# Mutating an antibody Fv against a cyanobacterial DUF4390 protein

The target is a DUF4390 domain-containing protein from Cyanophyceae, possibly a single domain of it. The site is a patch of strands with a short helical turn, mixing hydrophobic and charged side chains.

Target: MLNVKFADFFPKLPQTFKQSLVTAIAGLSFLAIAYPASAERREVDIRLLANRDEGFTVMMRKAEILARSAAQRTFDREVLVSNVSVKVTAQNPDLDKAAIILQLRVSRRDWASRPDPKIWATYFPMAKRLIGM

Starting Fv: VH: QVQLQQSGPRLVRPSQTLSLTCAISGDSISSGLYYWSWIRQSPSRGLEWLGRTFSFLIPINKYAVSVESRITVNPDTSRNQFTLQLNSVTPEDTALYYCAREKIPPYTSSYIDYWGQGTLVTVSS VL: QSALTQPASVSGSPGQSITISCTGTSSNVGSSDSVHWYQQHPDKAPKVLLYEVNKRPSGVSSRFSGSKSGNTASLTISGLQAEDQADYHCQSLDSSYRKVFGGGTKLTVL

Here is the predicted structure of the unmutated complex.
Amino acid sequence: MLNVKFADFFPKLPQTFKQSLVTAIAGLSFLAIAYPASAERREVDIRLLANRDEGFTVMMRKAEILARSAAQRTFDREVLVSNVSVKVTAQNPDLDKAAIILQLRVSRRDWASRPDPKIWATYFPMAKRLIGM
Amino acid sequence: QVQLQQSGPRLVRPSQTLSLTCAISGDSISSGLYYWSWIRQSPSRGLEWLGRTFSFLIPINKYAVSVESRITVNPDTSRNQFTLQLNSVTPEDTALYYCAREKIPPYTSSYIDYWGQGTLVTVSS
Amino acid sequence: QSALTQPASVSGSPGQSITISCTGTSSNVGSSDSVHWYQQHPDKAPKVLLYEVNKRPSGVSSRFSGSKSGNTASLTISGLQAEDQADYHCQSLDSSYRKVFGGGTKLTVL
Repeated sequence: MLNVKFADFFPKLPQTFKQSLVTAIAGLSFLAIAYPASAERREVDIRLLANRDEGFTVMMRKAEILARSAAQRTFDREVLVSNVSVKVTAQNPDLDKAAIILQLRVSRRDWASRPDPKIWATYFPMAKRLIGM
Repeated sequence: QVQLQQSGPRLVRPSQTLSLTCAISGDSISSGLYYWSWIRQSPSRGLEWLGRTFSFLIPINKYAVSVESRITVNPDTSRNQFTLQLNSVTPEDTALYYCAREKIPPYTSSYIDYWGQGTLVTVSS
Repeated sequence: QSALTQPASVSGSPGQSITISCTGTSSNVGSSDSVHWYQQHPDKAPKVLLYEVNKRPSGVSSRFSGSKSGNTASLTISGLQAEDQADYHCQSLDSSYRKVFGGGTKLTVL
């Protein structure tokens, strides 16, 4: 499992992604690009600090934004990844507690059709009480 | 593999500052996945948790009440290490000092999953 | 004085089961499942044996089990072996979320 901070989502990837397969269909003028399917799964673990001043609702919205960005970036930069799992864990170090608040698990195909964490994510509202918010 | 390498003096005079360093390899102090802590062990007191730092965006520290007025734990992200400073030591501070990593599983409290080799520090005149 | 009370020593013969107790208060052991056990062989650093009362990290034998009732946690070692001879430390979380340890128990394998 790959454990990263938000800033670590910017790996040094070459920009030389230009592979395509050309498929010509008689009587039609279009270019179809087909990439080999991969069953590769990517796990991303994001940690957030509990912030009592902002509240749980704001923290959950931050988690959605981070998960959306992580999923999109993973699919954009790692062409062979077919599935991503983004787990967002909120931590309260003062209480020595942590809890998962959001998990986004989605395929490349489903994400491409509807890139919305509200559709694919599981939310854990019970975490509010567990981390003392 | 993570490794914790301790360094620092083994003899400190009363009233001086005890200062130890723990260098981390195989992991990042600022990953947000772990607490980084100091524990000491003596025959009279057994194991004592002294405190920890959580160095993610900014350091967040917590210390044992018994040493709270004298202790500082400082992360150094550029060198991937953290230090213990314990001011105004007395012979009661003589102990085997460990640095440690604390794992933070969801829905549980943290536990110490990796310990340094230990440094015996003697406080005497 | 240690925050948690453990017997100073216990002993057992190979193949037997033994239990080490760790007694705290309603504000530490009794207040949550934040009770951990560490094994320490002579001249070595401790290593985690159990966390959260009864959870085993990867690589810890199923011969080690834990339980908690009220203010007392227990570590049970079944099928006692010579290499189990070590010091055993319990650790809990106090009401201010600081870690506190027991005094330790020396296990002798006869």

H: and L: mark the binder's heavy and light chains, and unprefixed residues are the target's. Numbering is sequential along each chain. All structures and effects on binding here are computed, not measured.

In the starting model, CDR-H1 meets K5 and R47, CDR-H2 covers L49 and P93, CDR-H3 runs along D96 to I100, and CDR-L3 reaches L95 and D96. Each mutant is made from the running best and compared with it.

## H:R52M

H:R52 in CDR-H2 hydrogen-bonds to the backbone of P93. With methionine, predicted binding is essentially unchanged, and arginine stays. H:M52 makes no steady contact, but framework residue H:K62 picks up a bond to the P93 backbone, which may compensate.

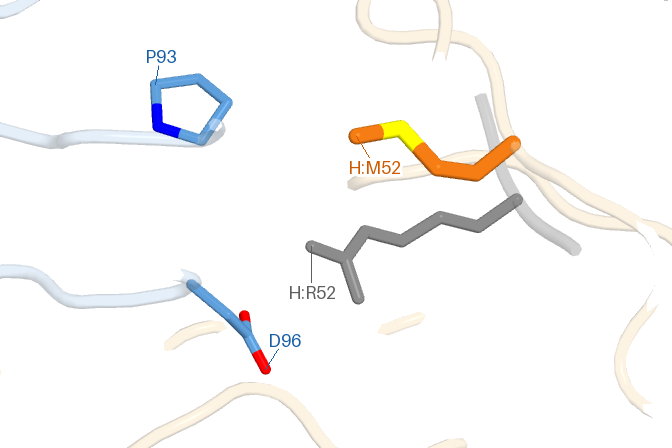
H:R52M beside P93 and D96, with the old side chain gray, the new one orange and target residues blue. Only one of the repeated predictions is pictured each time, with dashes for its possible hydrogen bonds; only those that persist from model to model count as bonds in the text.

## H:S110P

H:S110 in CDR-H3 hydrogen-bonds to D96 through both backbone and side chain. Proline brings a large predicted loss, and the model cannot place the Fv reliably. Proline has neither an amide hydrogen nor a hydroxyl, so it probably forfeits both bonds.

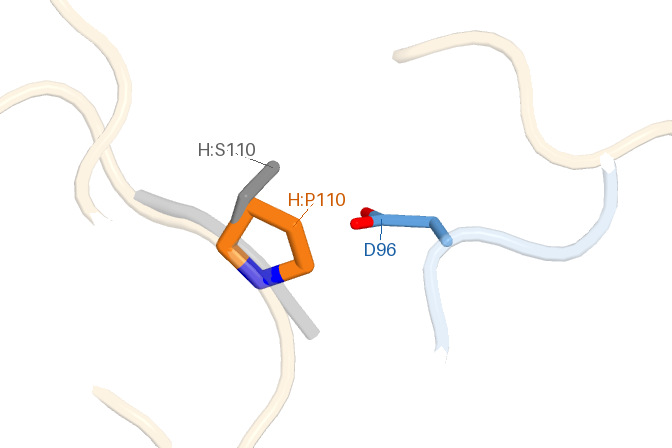
H:S110P laid onto the earlier pose, next to D96.

## H:I104E

H:I104 in CDR-H3 only grazes R47, Q91 and A98. Computed binding goes down sharply with glutamate, leaving no dependable pose. Pairing with R47 might look attractive, but a partly buried carboxylate near D96 may cost more than it returns.

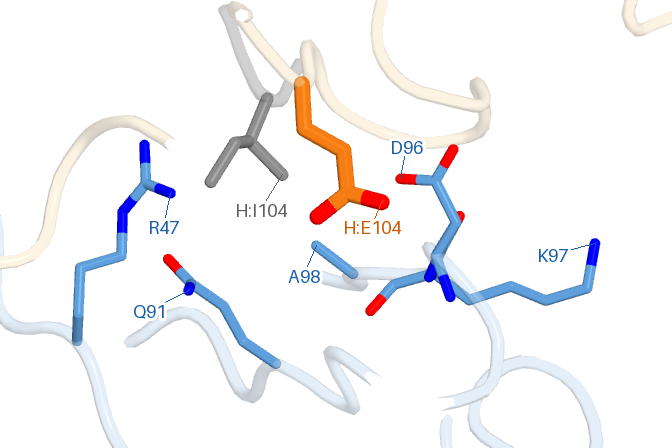
H:I104E overlaid on the earlier pose, among R47, Q91, D96, K97 and A98.

## H:L33I

H:L33 in CDR-H1 rests against R47. The isoleucine mutant scores below the running best, and its placement is uncertain. The two residues are the same size, so branching nearer the backbone may be what fits poorly.

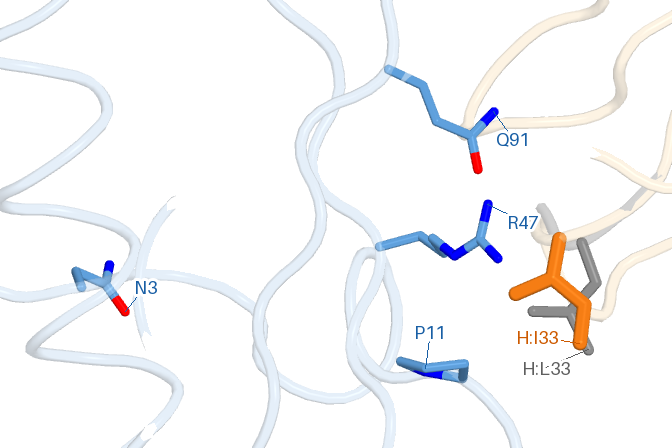
H:L33I with N3, P11, R47 and Q91.

## H:S109D

H:S109 in CDR-H3 sits just within reach of D96. Aspartate greatly reduces predicted binding. No clear pose emerges, but repulsion between neighbouring carboxylates is a likely cause.

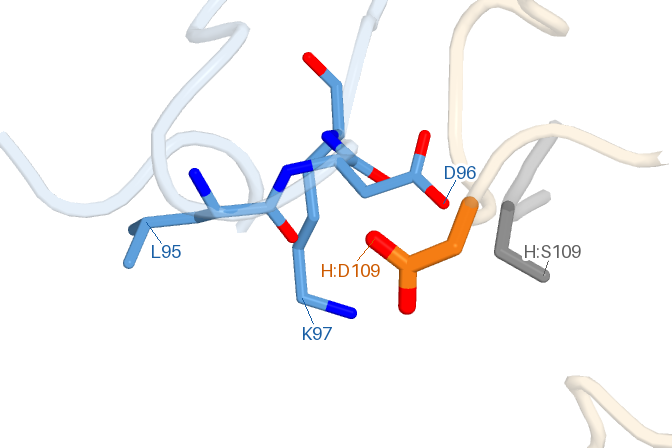
H:S109D placed on the earlier pose, near L95, D96 and K97.

## L:Y97D

L:Y97 in CDR-L3 lies against L95. Swapping in aspartate gives a large predicted loss, with the docking unresolved. The swap presumably takes hydrophobic cover from L95 while adding negative charge near D94 and D96.

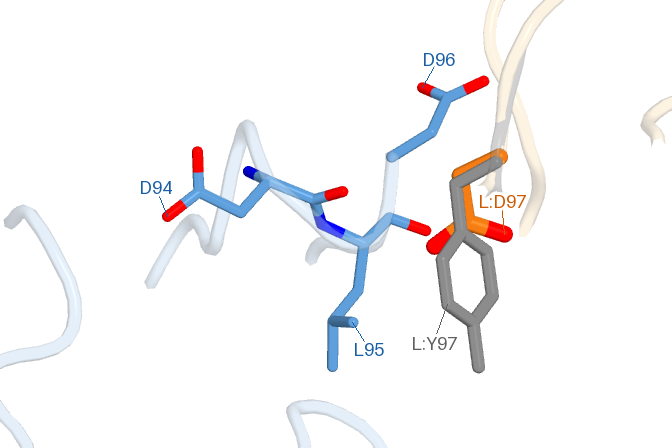
L:Y97D laid onto the earlier pose, facing D94, L95 and D96.

## H:S110Y

Here tyrosine replaces the serine that bonds twice to D96. The mutant scores far below the running best and has no trustworthy pose. Tyrosine keeps a hydroxyl but probably holds it too far out. Taken with proline, this suggests the position needs a small hydrogen-bond donor.

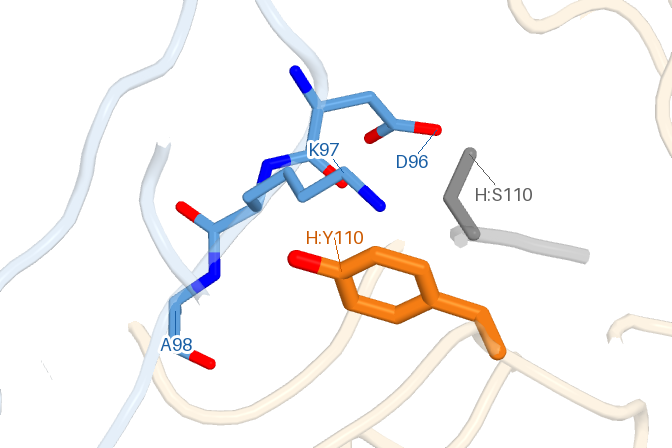
H:S110Y with D96, K97 and A98.

## H:F54H

H:F54 in CDR-H2 covers L49 and P93. Predicted binding is reduced with histidine, and the arrangement of the complex becomes uncertain. A smaller, more polar ring is plausibly a poorer partner for these nonpolar residues.

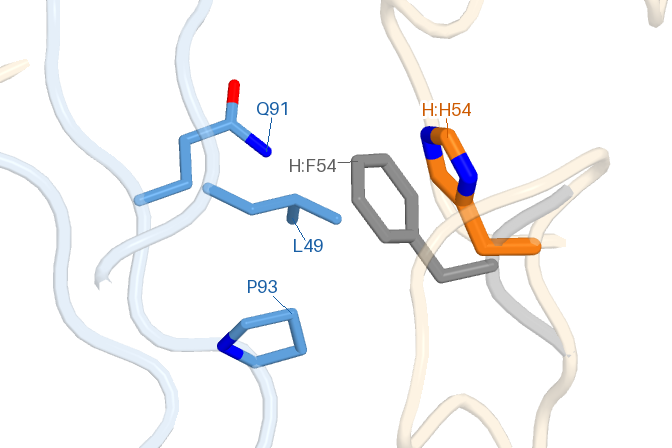
H:F54H overlaid on the earlier pose, beside L49, Q91 and P93.

## H:L33H/L:V29I

H:L33 leans on R47, while L:V29 in CDR-L1 has no steady target contact. The pair gives a large predicted gain and becomes the running best.

H:H33 contacts both D45 and R47 and hydrogen-bonds to R47. Elsewhere, the H:G32 backbone gains a bond to Q91, and H:P106 reaches T89. A flat, polar ring may suit this charged patch better than either leucine or isoleucine. The contacts point toward histidine, but neither mutation is tested alone, so the credit stays with the pair.

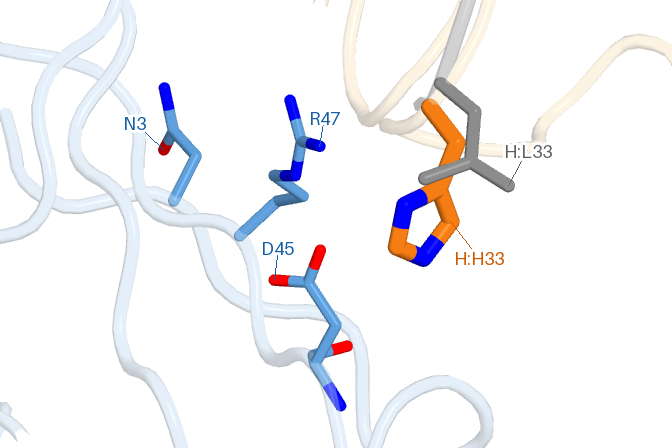
H:L33H with N3, D45 and R47.

## L:Y97W

Tryptophan replaces the tyrosine lying on L95. Computed binding drops steeply, and the model finds no convincing pose. Being aromatic is apparently not enough, and the larger ring may not fit against the helical turn.

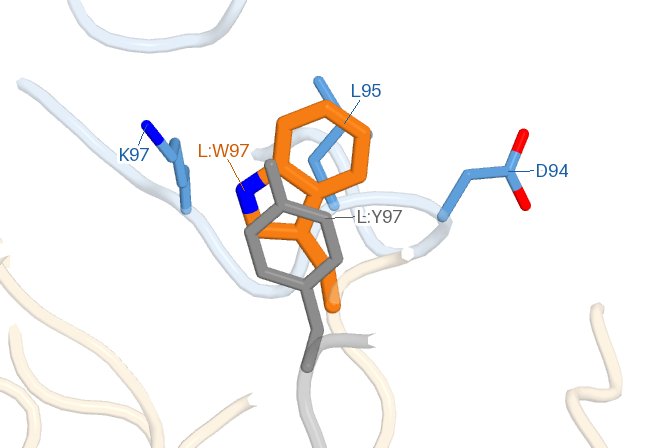
L:Y97W with D94, L95 and K97.

## H:F56D/H:Y107K

H:F56 in CDR-H2 rests on R47. H:Y107 in CDR-H3 pairs backbone to backbone with A98, bonds to the I100 backbone, and nestles against A99, I100 and L130. The double mutant scores far below the running best, without a reliable pose. Trading two packed rings for charges probably sacrifices much nonpolar contact, though the two effects cannot be separated.

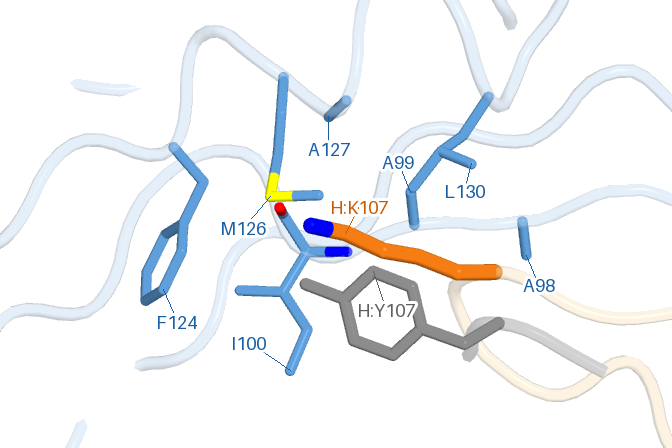
H:Y107K placed on the earlier pose, with target residues including A98, A99, I100 and L130.

## L:L93F

L:L93 in CDR-L3 brushes D96. Phenylalanine causes a large predicted loss and leaves the binding mode undefined. So light a contact explains little, although the ring might crowd the residues that hold D96, such as H:S110 and L:K99.

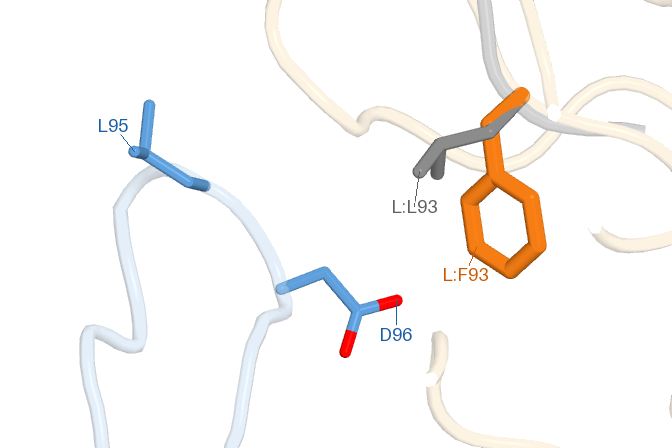
L:L93F laid onto the earlier pose, near L95 and D96.

## H:I104L/H:Y107R

In the running best, H:I104 bonds to R47 through its backbone, and H:Y107 still lies along A98 to I100 and against L130. Predicted binding is greatly reduced, and no settled pose results. Both double mutants that replace H:Y107 fare badly, which suggests the ring matters, but leucine may contribute here too.

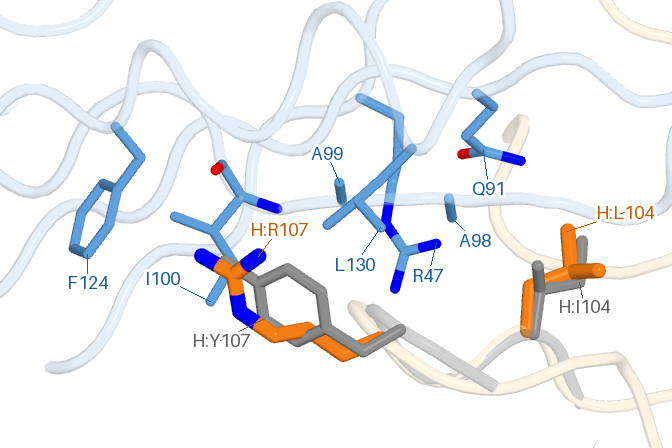
H:I104L/H:Y107R overlaid on the earlier pose, with target residues including R47, A98, I100 and L130.

## H:S30T

H:S30 in CDR-H1 has a backbone bond to K5 in the starting design but no steady contact in the running best. With threonine, computed binding goes up, and the mutation is carried forward.

H:T30 has no lasting target contact either. Elsewhere, H:L57 settles onto L49 and H:P106 leaves T89. A subtle change in loop shape is possible, but the contacts do not clearly explain the gain.

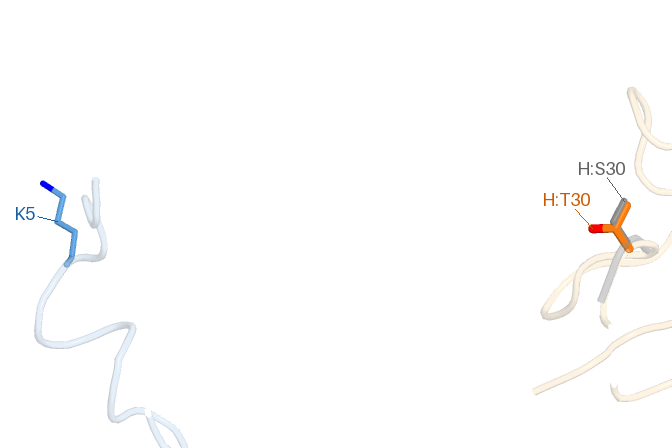
H:S30T shown with K5.

## H:I104Q

H:I104 holds R47 only through a backbone hydrogen bond. Glutamine improves predicted binding, and this mutant becomes the running best.

H:Q104 keeps that bond, adds one to the D96 backbone, and lies against K97 and A98. Around it, H:Y35 switches its hydrogen bond from D96 to Q91, H:R52 forms a salt bridge with D96, and H:P106 regains T89, while H:F56 and H:L57 lose contact with L49. Glutamate has nearly the same shape yet gives a large predicted loss in the starting background, so the benefit likely comes from a neutral amide that can donate a hydrogen bond.

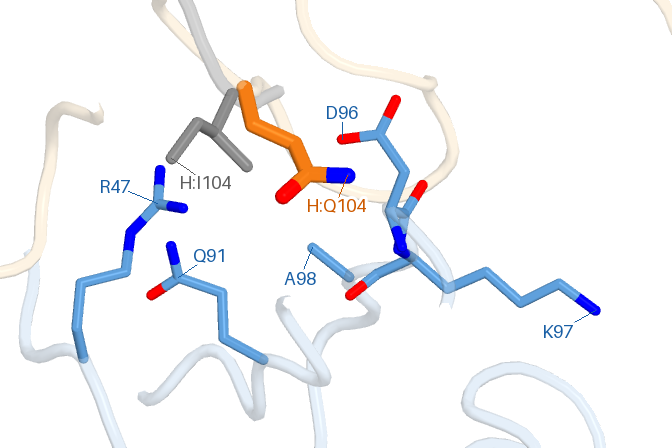
H:I104Q among R47, Q91, D96, K97 and A98.

## L:Y97G

Glycine removes the side chain that covers L95. The mutant scores below the running best.

L:G97 only skims D94, L95 and D96. H:K62 gains a salt bridge to D94 and H:Q104 a bond to D96, but the H:R52 salt bridge, the H:Y35 bond to Q91 and the H:Q104 contact with K97 disappear. Acidic H:E102 also ends up close to D96. Tyrosine seems both to cover L95 and to steady the polar network nearby.

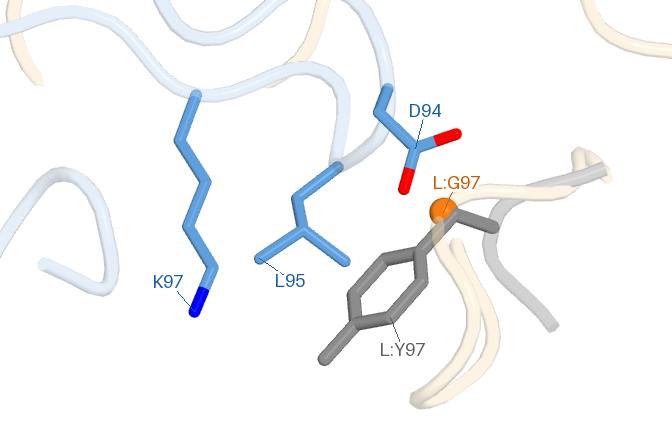
L:Y97G with D94, L95 and K97.

## H:I60R/H:P106T

H:I60 in CDR-H2 sits on L49 and P93, and H:P106 in CDR-H3 on T89 and I100. Together the mutations give a large predicted loss.

Both new residues keep those partners, H:R60 adds a salt bridge to D94, and H:F54 and H:L57 gain contact with L49. The contacts therefore do not explain the result. Losing proline's rigidity or putting a charge on a nonpolar patch could be responsible.

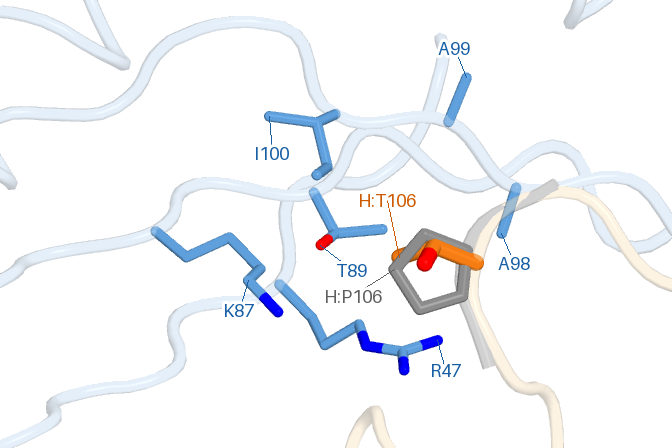
H:P106T with R47, K87, T89, A98, A99 and I100.

## The final design and what this target wants

The best design overall carries H:S30T/H:L33H/H:I104Q/L:V29I. It scores far above the start, and its interface is predicted with confidence.

Final Fv: VH: QVQLQQSGPRLVRPSQTLSLTCAISGDSITSGHYYWSWIRQSPSRGLEWLGRTFSFLIPINKYAVSVESRITVNPDTSRNQFTLQLNSVTPEDTALYYCAREKQPPYTSSYIDYWGQGTLVTVSS VL: QSALTQPASVSGSPGQSITISCTGTSSNIGSSDSVHWYQQHPDKAPKVLLYEVNKRPSGVSSRFSGSKSGNTASLTISGLQAEDQADYHCQSLDSSYRKVFGGGTKLTVL

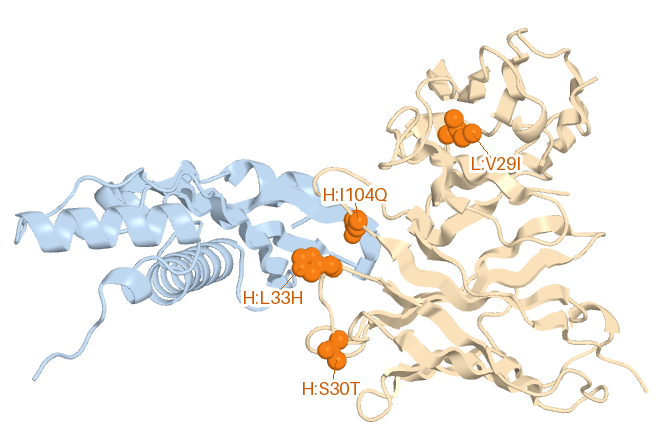
The final complex, with the target pale blue, the binder pale orange and side chains that differ from the start as orange spheres.

The predictions favor hydrogen-bond donors and positive partners around D96: a small serine at H:110, a neutral glutamine at H:104, and salt bridges from L:K99 and H:R52, although that arginine is replaceable in the starting design. At D45 and R47 they favor histidine at H:33, tested only alongside L:V29I. Threonine is preferred at H:30 without a clear structural reason.

On the nonpolar patches, the favored design keeps H:F54 and H:I60 over P93, L:Y97 on L95, and H:P106 and H:Y107 against I100. The evidence for H:I60, H:P106 and H:Y107, as for H:F56 on R47, comes only from double mutants.

The predictions disfavor acidic residues near D96, proline at H:110, extra bulk at H:110, L:93 or L:97, and trading packed aromatic rings for charged or much smaller side chains.